Antibody edits against a DUF1830 domain from Pleurocapsales

A tyrosine on one of the target's strands stood out in this site, with all three heavy-chain CDRs reaching its ring or hydroxyl. The target was a DUF1830 domain-containing protein from Pleurocapsales, and the binder was an antibody Fv. All structures and binding outcomes here came from a prediction model, not from measurement.

Target: MPLNEQVVIDQTVNNMLCYYVNSTSKTQLIQVTDDLKVYWKKIVFPQQRILFEAVPEFKLEIQNNQPENIRVTKTILCQKLKVN

Starting Fv: VH: QVQLLESGGKLVKPGGSLRLSCAASGFTISDHEMIWIRQAPGKGLEWISYIDFYDGETIYADSLMGRFTISRDNAKNSLYLQMNSLRTEDTAVYYCARIIISRGPSGQWFLHTDHWGQGTLVTVSS VL: DIVMTQSPLSLPVTPGEPASISCRSSQSLLQDDGNTYLEWYLQKPGQSPQLLIYLASNRFSGVPDRFSGSGSGTDFTLKISRVEAEDAGVYYCMQAFNVRSTFGGGTKVEIK

Modelled complex:
């Protein structure tokens, strides 16, 4: 690993703690994305709470639970999910 | 100071309706998850309903069978519980409460109810 | 809903003696993040409930070290090593496994 690559632009991301609840009676498949790549996915059971870190510009996408025909049914800007 | 003040509890006949109010001060109510909890005489605590802070989505205890509606009025910084088709088993002190997320000394996050109102008594009796 | 069963209902205790309260859930409170979502609250007479223990075993800020929580899965215990007069009140376990929080029936601790 060259020394010059160790001097990287500070990756201090303005990460924030986000909170989401699956308020439905159905299991959800969700993912966090910036429209270029998916950072992570998670299965969220009915009424399950999740806490996660995200950058304000990221999006939380809720998908139908149909593996053969996955469609995004709802999108929430992660800034709206910020814990205050 | 964070404060929650419930009001509207009174004697109501079975089948009647009642709206409870919860006035918040010292914080913006739409920034936090809010809940209603009740305590029947001589009994324990029962969670009733929930409203999130980002979408206004709501969840209710199954025992309510769709009879209650939680709502929030941001301009009045207030939470409401509309109760319909009241039954004698709904007799209780009703509390509103705020959920916050805190960080423990080991860095773990957890949720808890940090502020409760003093409660308002609803009596359902013929 | 997750049923929380607490025992005993009433617990008279001599000051300075230990106390133990049991709580059982109808399903595991272990989430996929590795945490067990069980909380203990104390409601003193005329006051709102206050948090004592979060995530089954962690003392909340300002709670004396005589309070300890233990257990995992479905069986949980709150212990007070040396009960003091200020500890009187009703103790509740509560599951925070999901948003539909449910409470145990409560344990009234009385100081003799």

That tyrosine was Y19, accompanied by hydrophobic L17, V21 and L51 and charged K42, R49 and K74. Target residues carry no prefix, while H: and L: mark the antibody's heavy and light chains, each numbered sequentially. Every mutant was built on the running best, initially the starting Fv.

H:D31S with L:Q31N vs. the running best: predicted advantage to the running best. In CDR-H1, serine still touched N84, as aspartate had. In CDR-L1, glutamine had hydrogen bonded to Q48, which the shorter asparagine only grazed. Lost reach was a plausible cause, though this mutant could not separate the edits.

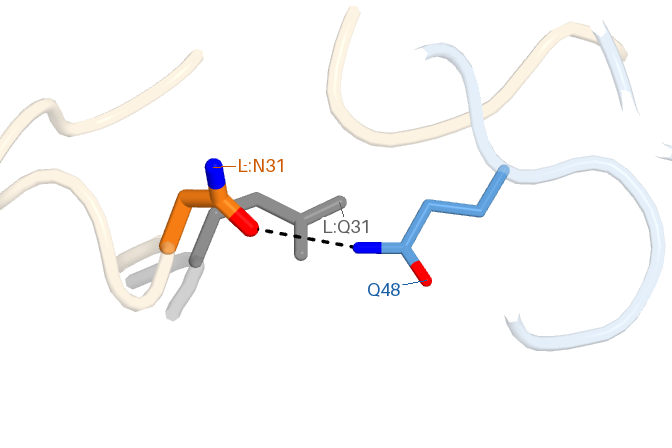
L:Q31N beside target Q48, with the old side chain gray, the new one orange and target residues blue. The close-ups each come from a single predicted structure, whose polar contacts are dashed; the text counts only contacts that most of the models share.

The predicted change in binding for H:I59M with H:G107R was an increase, and both were carried forward. In CDR-H2, methionine lay against S23 and Q47 just as isoleucine had, while position 107 in CDR-H3 made no lasting contact before or after. A backbone hydrogen bond appeared between L:R100 and Q47, and one between L:N98 and R49 disappeared. These contacts did not explain the gain.

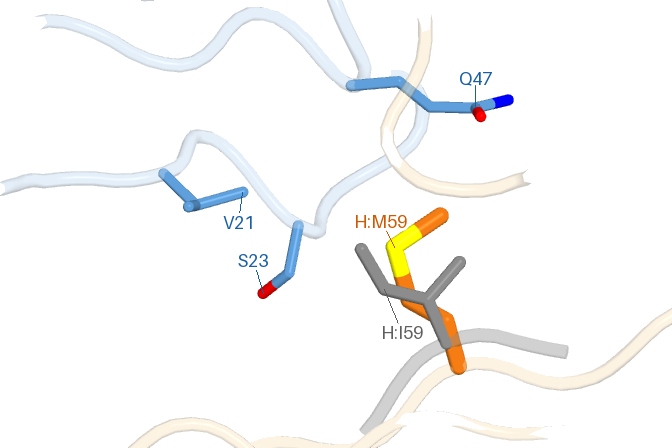
H:I59M with target V21, S23 and Q47.

So, H:D55Q versus the running best: the mutant was predicted to bind far more weakly. The CDR-H2 aspartate had formed a salt bridge with K74. With neutral glutamine, the complex could not be placed reliably, so losing the charge pair was a likely but unconfirmed cause.

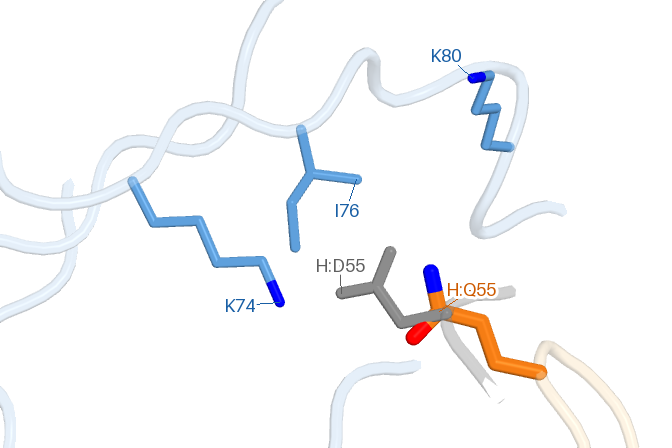
H:D55Q with target K74, I76 and K80.

H:Y54S with L:Q31E gave the running best a large predicted advantage. The CDR-H2 tyrosine had rested against Y20, I76 and L81 and hydrogen bonded to the backbone of V21, while L:Q31 had touched Q48. No dependable pose emerged for the mutant. Serine is too small to cover that surface, but the new light-chain charge may also have contributed.

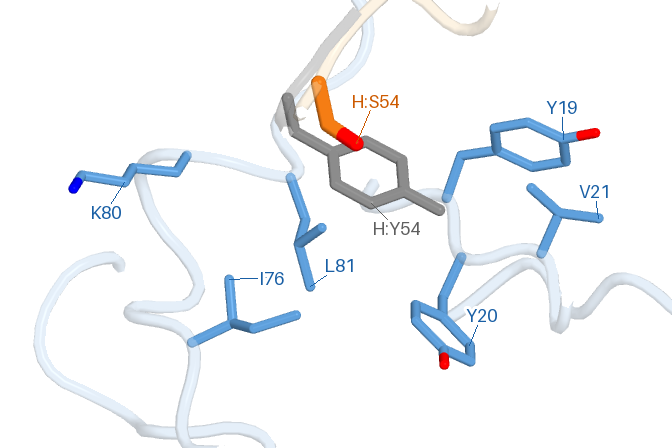
H:Y54S with target Y19, Y20, V21, I76, K80 and L81.

For H:D31S alone, predicted binding was essentially unchanged, and the edit was not kept. Either side chain touched N84, so the charge seemed dispensable. This pointed to L:Q31N as the costly edit in the first mutant, although the background had since changed.

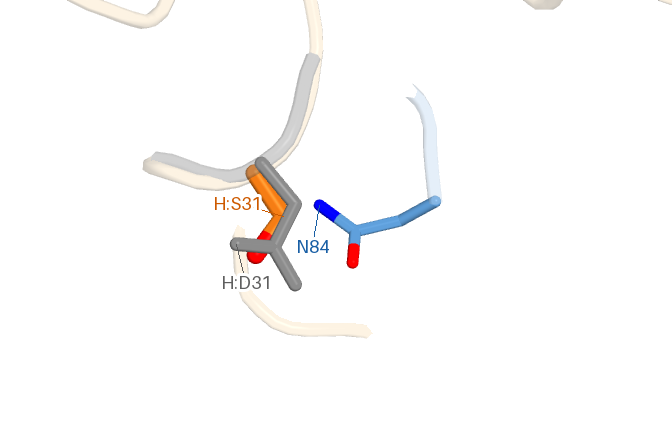
H:D31S beside target N84.

The mutant with H:Y54L and H:L111F was predicted to bind more weakly than the running best. Leucine touched K80 and L81 but gave up Y20, I76 and the hydrogen bond to V21, having no hydroxyl to offer. Neighboring H:F53 lost L81 and K82, and H:D31 lost N84. In CDR-H3, phenylalanine kept the Y19 and R49 contacts and added L51, so the losses around position 54 looked the likelier cause.

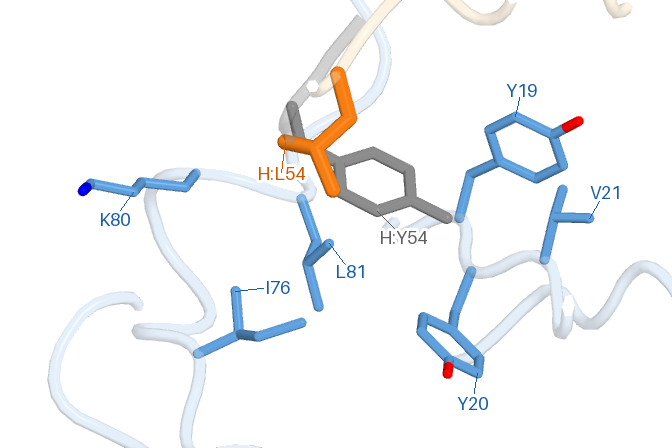
H:Y54L with target Y19, Y20, V21, I76, K80 and L81.

L:D32L vs. the running best: the prediction favored the running best. This CDR-L1 aspartate had made a salt bridge with K42 and a hydrogen bond to Q48. Leucine could make neither and merely brushed F45, while L:Q31 also came away from Q48. This polar patch apparently had little use for a hydrocarbon side chain.

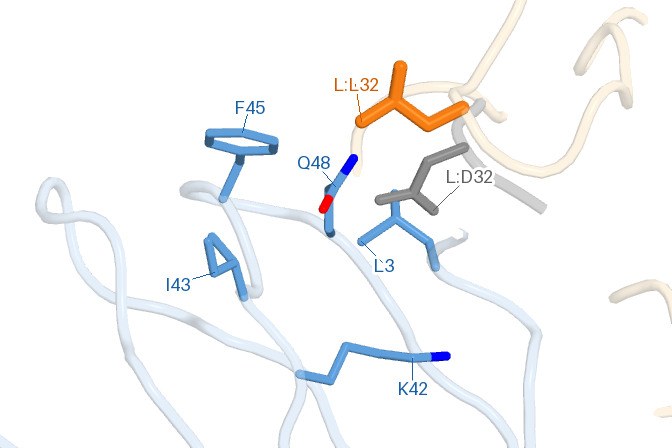
L:D32L with target L3, K42, I43, F45 and Q48.

With H:Y54R and L:R100W, the predicted change was a large decrease. Arginine hydrogen bonded to the backbone of Y19 and L81, abandoning tyrosine's contacts with Y20, V21 and I76. In CDR-L3, tryptophan scarcely reached Q47, losing the backbone hydrogen bond there. The antibody shifted, bringing H:R103 and H:W109 to E53 but pulling H:F53 off L81 and K82. The new polar contacts evidently did not compensate, and neither edit could be blamed alone.

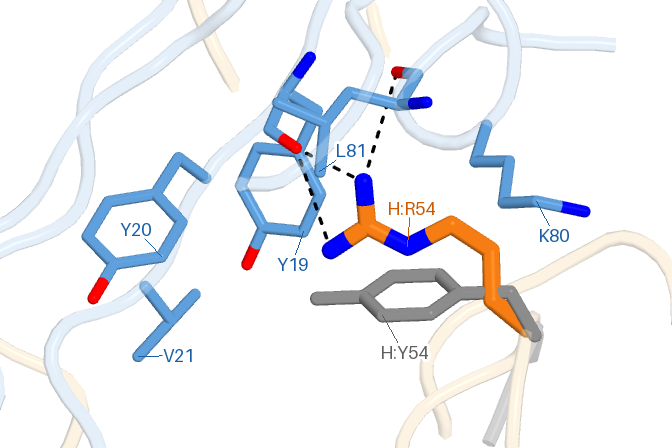
H:Y54R with target Y19, Y20, V21, K80 and L81, the old binder laid onto the new pose.

So, H:I101P against the running best: much weaker predicted binding. The CDR-H3 isoleucine had nestled among Y19, L51 and V83. Proline touched L17 and V83 instead, the pose moved, and both L:Q31 and L:D32 lost Q48. Proline has less reach and restricts the backbone, and either property could have unseated the loop.

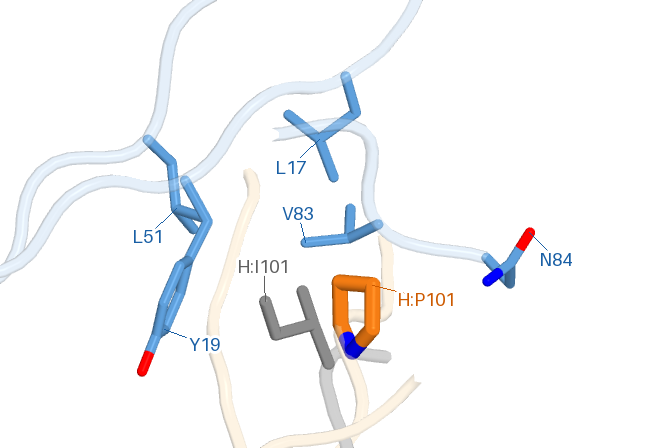
H:I101P with target L17, Y19, L51, V83 and N84.

L:V99I vs. the running best: the predicted edge went to the running best. In CDR-L3, isoleucine kept valine's contacts with V21, Q47 and R49 and its main-chain hydrogen bond to Q47, and additionally reached S23. Crowding was possible, but the contacts showed no clear reason for the loss.

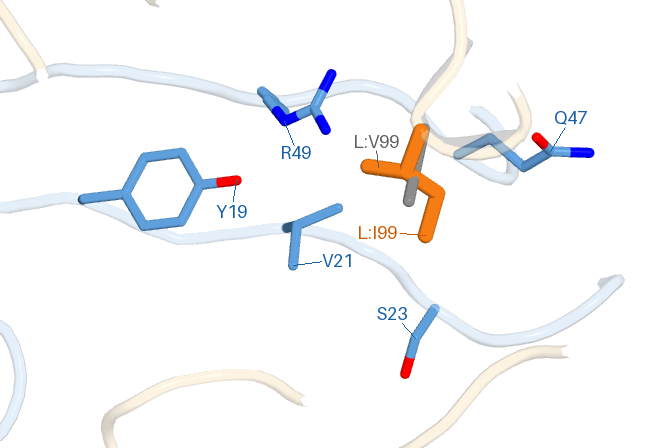
L:V99I with target Y19, V21, S23, Q47 and R49.

The predicted effect of H:D52I was an increase in binding, and it joined the running best. The CDR-H2 aspartate had had no stable partner on the target, whereas isoleucine settled against Y19 and V21, and H:E57 gained a hydrogen bond to S23. A hydrophobic side chain probably suited that ring and valine better than a carboxylate, which is costly to shield from water.

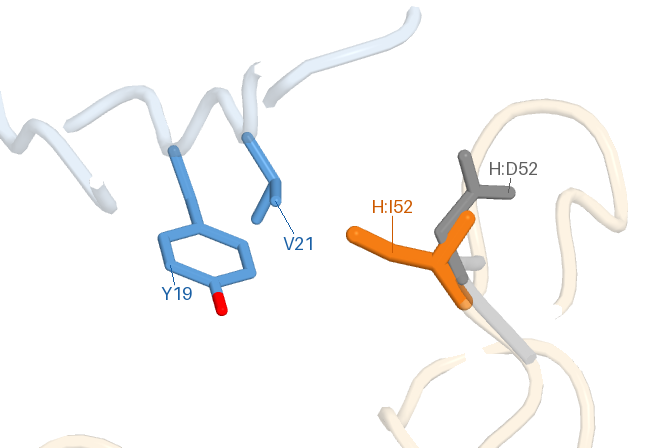
H:D52I with target Y19 and V21.

The H:W109Y mutant and the running best were predicted to bind about equally, so tryptophan stayed. Both CDR-H3 side chains lay against L17 and L51, suggesting that the smaller aromatic covered these leucines well enough.

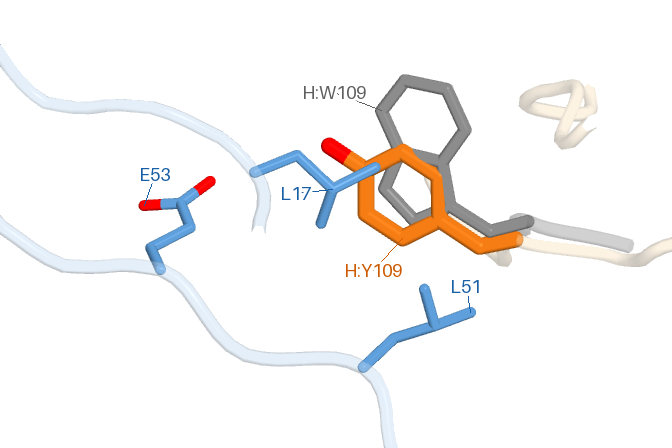
H:W109Y with target L17, L51 and E53.

L:F60Y vs. the running best: a predicted tie, and the edit was dropped. Neither side chain at this CDR-L2 position engaged the target, so the added hydroxyl presumably had nothing to act on.

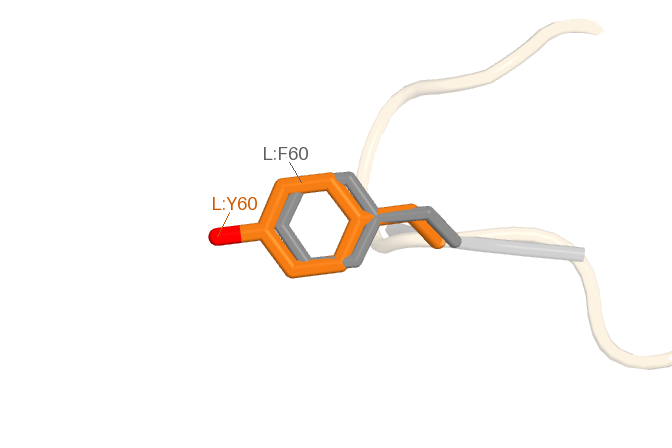
L:F60Y, with no target residue close enough to be drawn.

For H:D55N with H:I99L, predicted binding decreased. Asparagine lost the K74 salt bridge and found no replacement, while the CDR-H3 leucine skimmed R49, where isoleucine had made no regular contact. L:N98 regained its hydrogen bond to R49, but H:E57 lost its own salt bridge with K74, H:I52 left Y19 and H:F53 left L81. Asparagine is nearly aspartate's size, so alongside H:D55Q this suggested that charge mattered, though H:I99L was not tested separately.

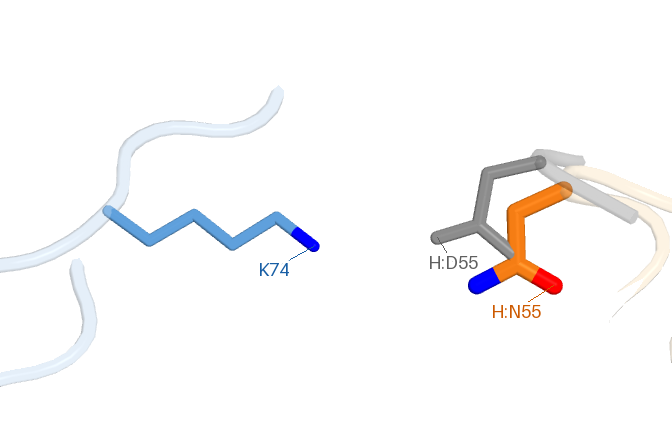
H:D55N beside target K74.

So, H:E33D with H:L111Y versus the running best: the mutant was predicted to bind more tightly, and both edits were kept. In CDR-H1, the shorter aspartate retained the hydrogen bond to Y19 and lay against it, but gave up the R49 salt bridge. Tyrosine at 111 touched R49 and no longer Y19. H:Y50 gained hydrogen bonds to Y19 and R49, and H:D31 gained one to N84, while H:I52 lost Y19 and H:F53 lost L81 and K82. The rearranged hydrogen bonding may have outweighed those losses, but the credit belonged to the pair.

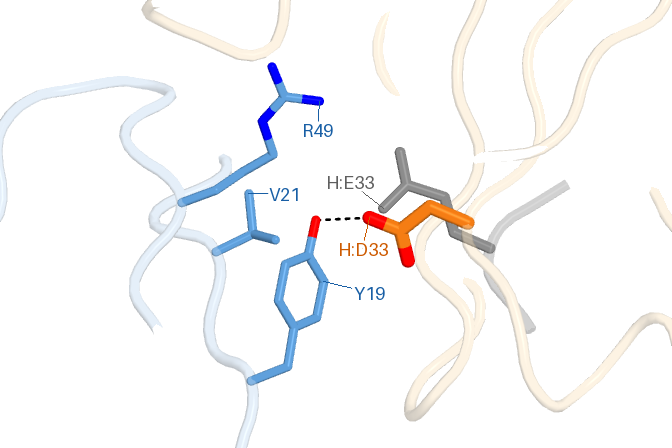
H:E33D with target Y19, V21 and R49.

The overall best carried H:E33D, H:D52I, H:I59M, H:G107R and H:L111Y. It had a confidently modelled interface and was predicted to bind far better than the starting Fv.

Final Fv: VH: QVQLLESGGKLVKPGGSLRLSCAASGFTISDHDMIWIRQAPGKGLEWISYIIFYDGETMYADSLMGRFTISRDNAKNSLYLQMNSLRTEDTAVYYCARIIISRGPSRQWFYHTDHWGQGTLVTVSS VL: DIVMTQSPLSLPVTPGEPASISCRSSQSLLQDDGNTYLEWYLQKPGQSPQLLIYLASNRFSGVPDRFSGSGSGTDFTLKISRVEAEDAGVYYCMQAFNVRSTFGGGTKVEIK

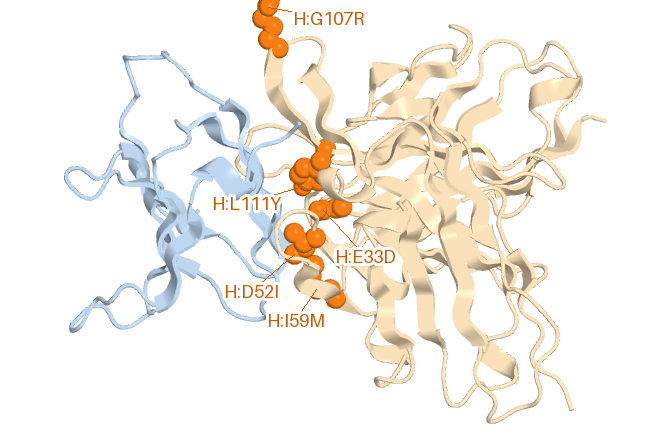
The final complex, with the target pale blue, the binder pale orange and side chains that differ from the start as orange spheres.

What the predictions favored, then, was surrounding Y19 with hydrogen bonding partners at H:33 and H:50 and hydrophobic side chains at H:53 and H:101. They favored isoleucine at H:52 over V21, either tryptophan or tyrosine at H:109 over L17 and L51, and tyrosine at H:54 for Y20, L81 and the V21 backbone. Every mutant replacing that tyrosine fared worse, although each carried a second edit.

Around the polar edge, they favored aspartate at L:32 for K42, glutamine at L:31 for Q48, and valine at L:99 with its backbone bonded to Q47. Aspartate was also preferred at H:55, though its K74 salt bridge was not evident in the final model. The changes to avoid, by these predictions, were removing the charge at H:55 or L:32, putting proline at H:101 and enlarging L:99 to isoleucine.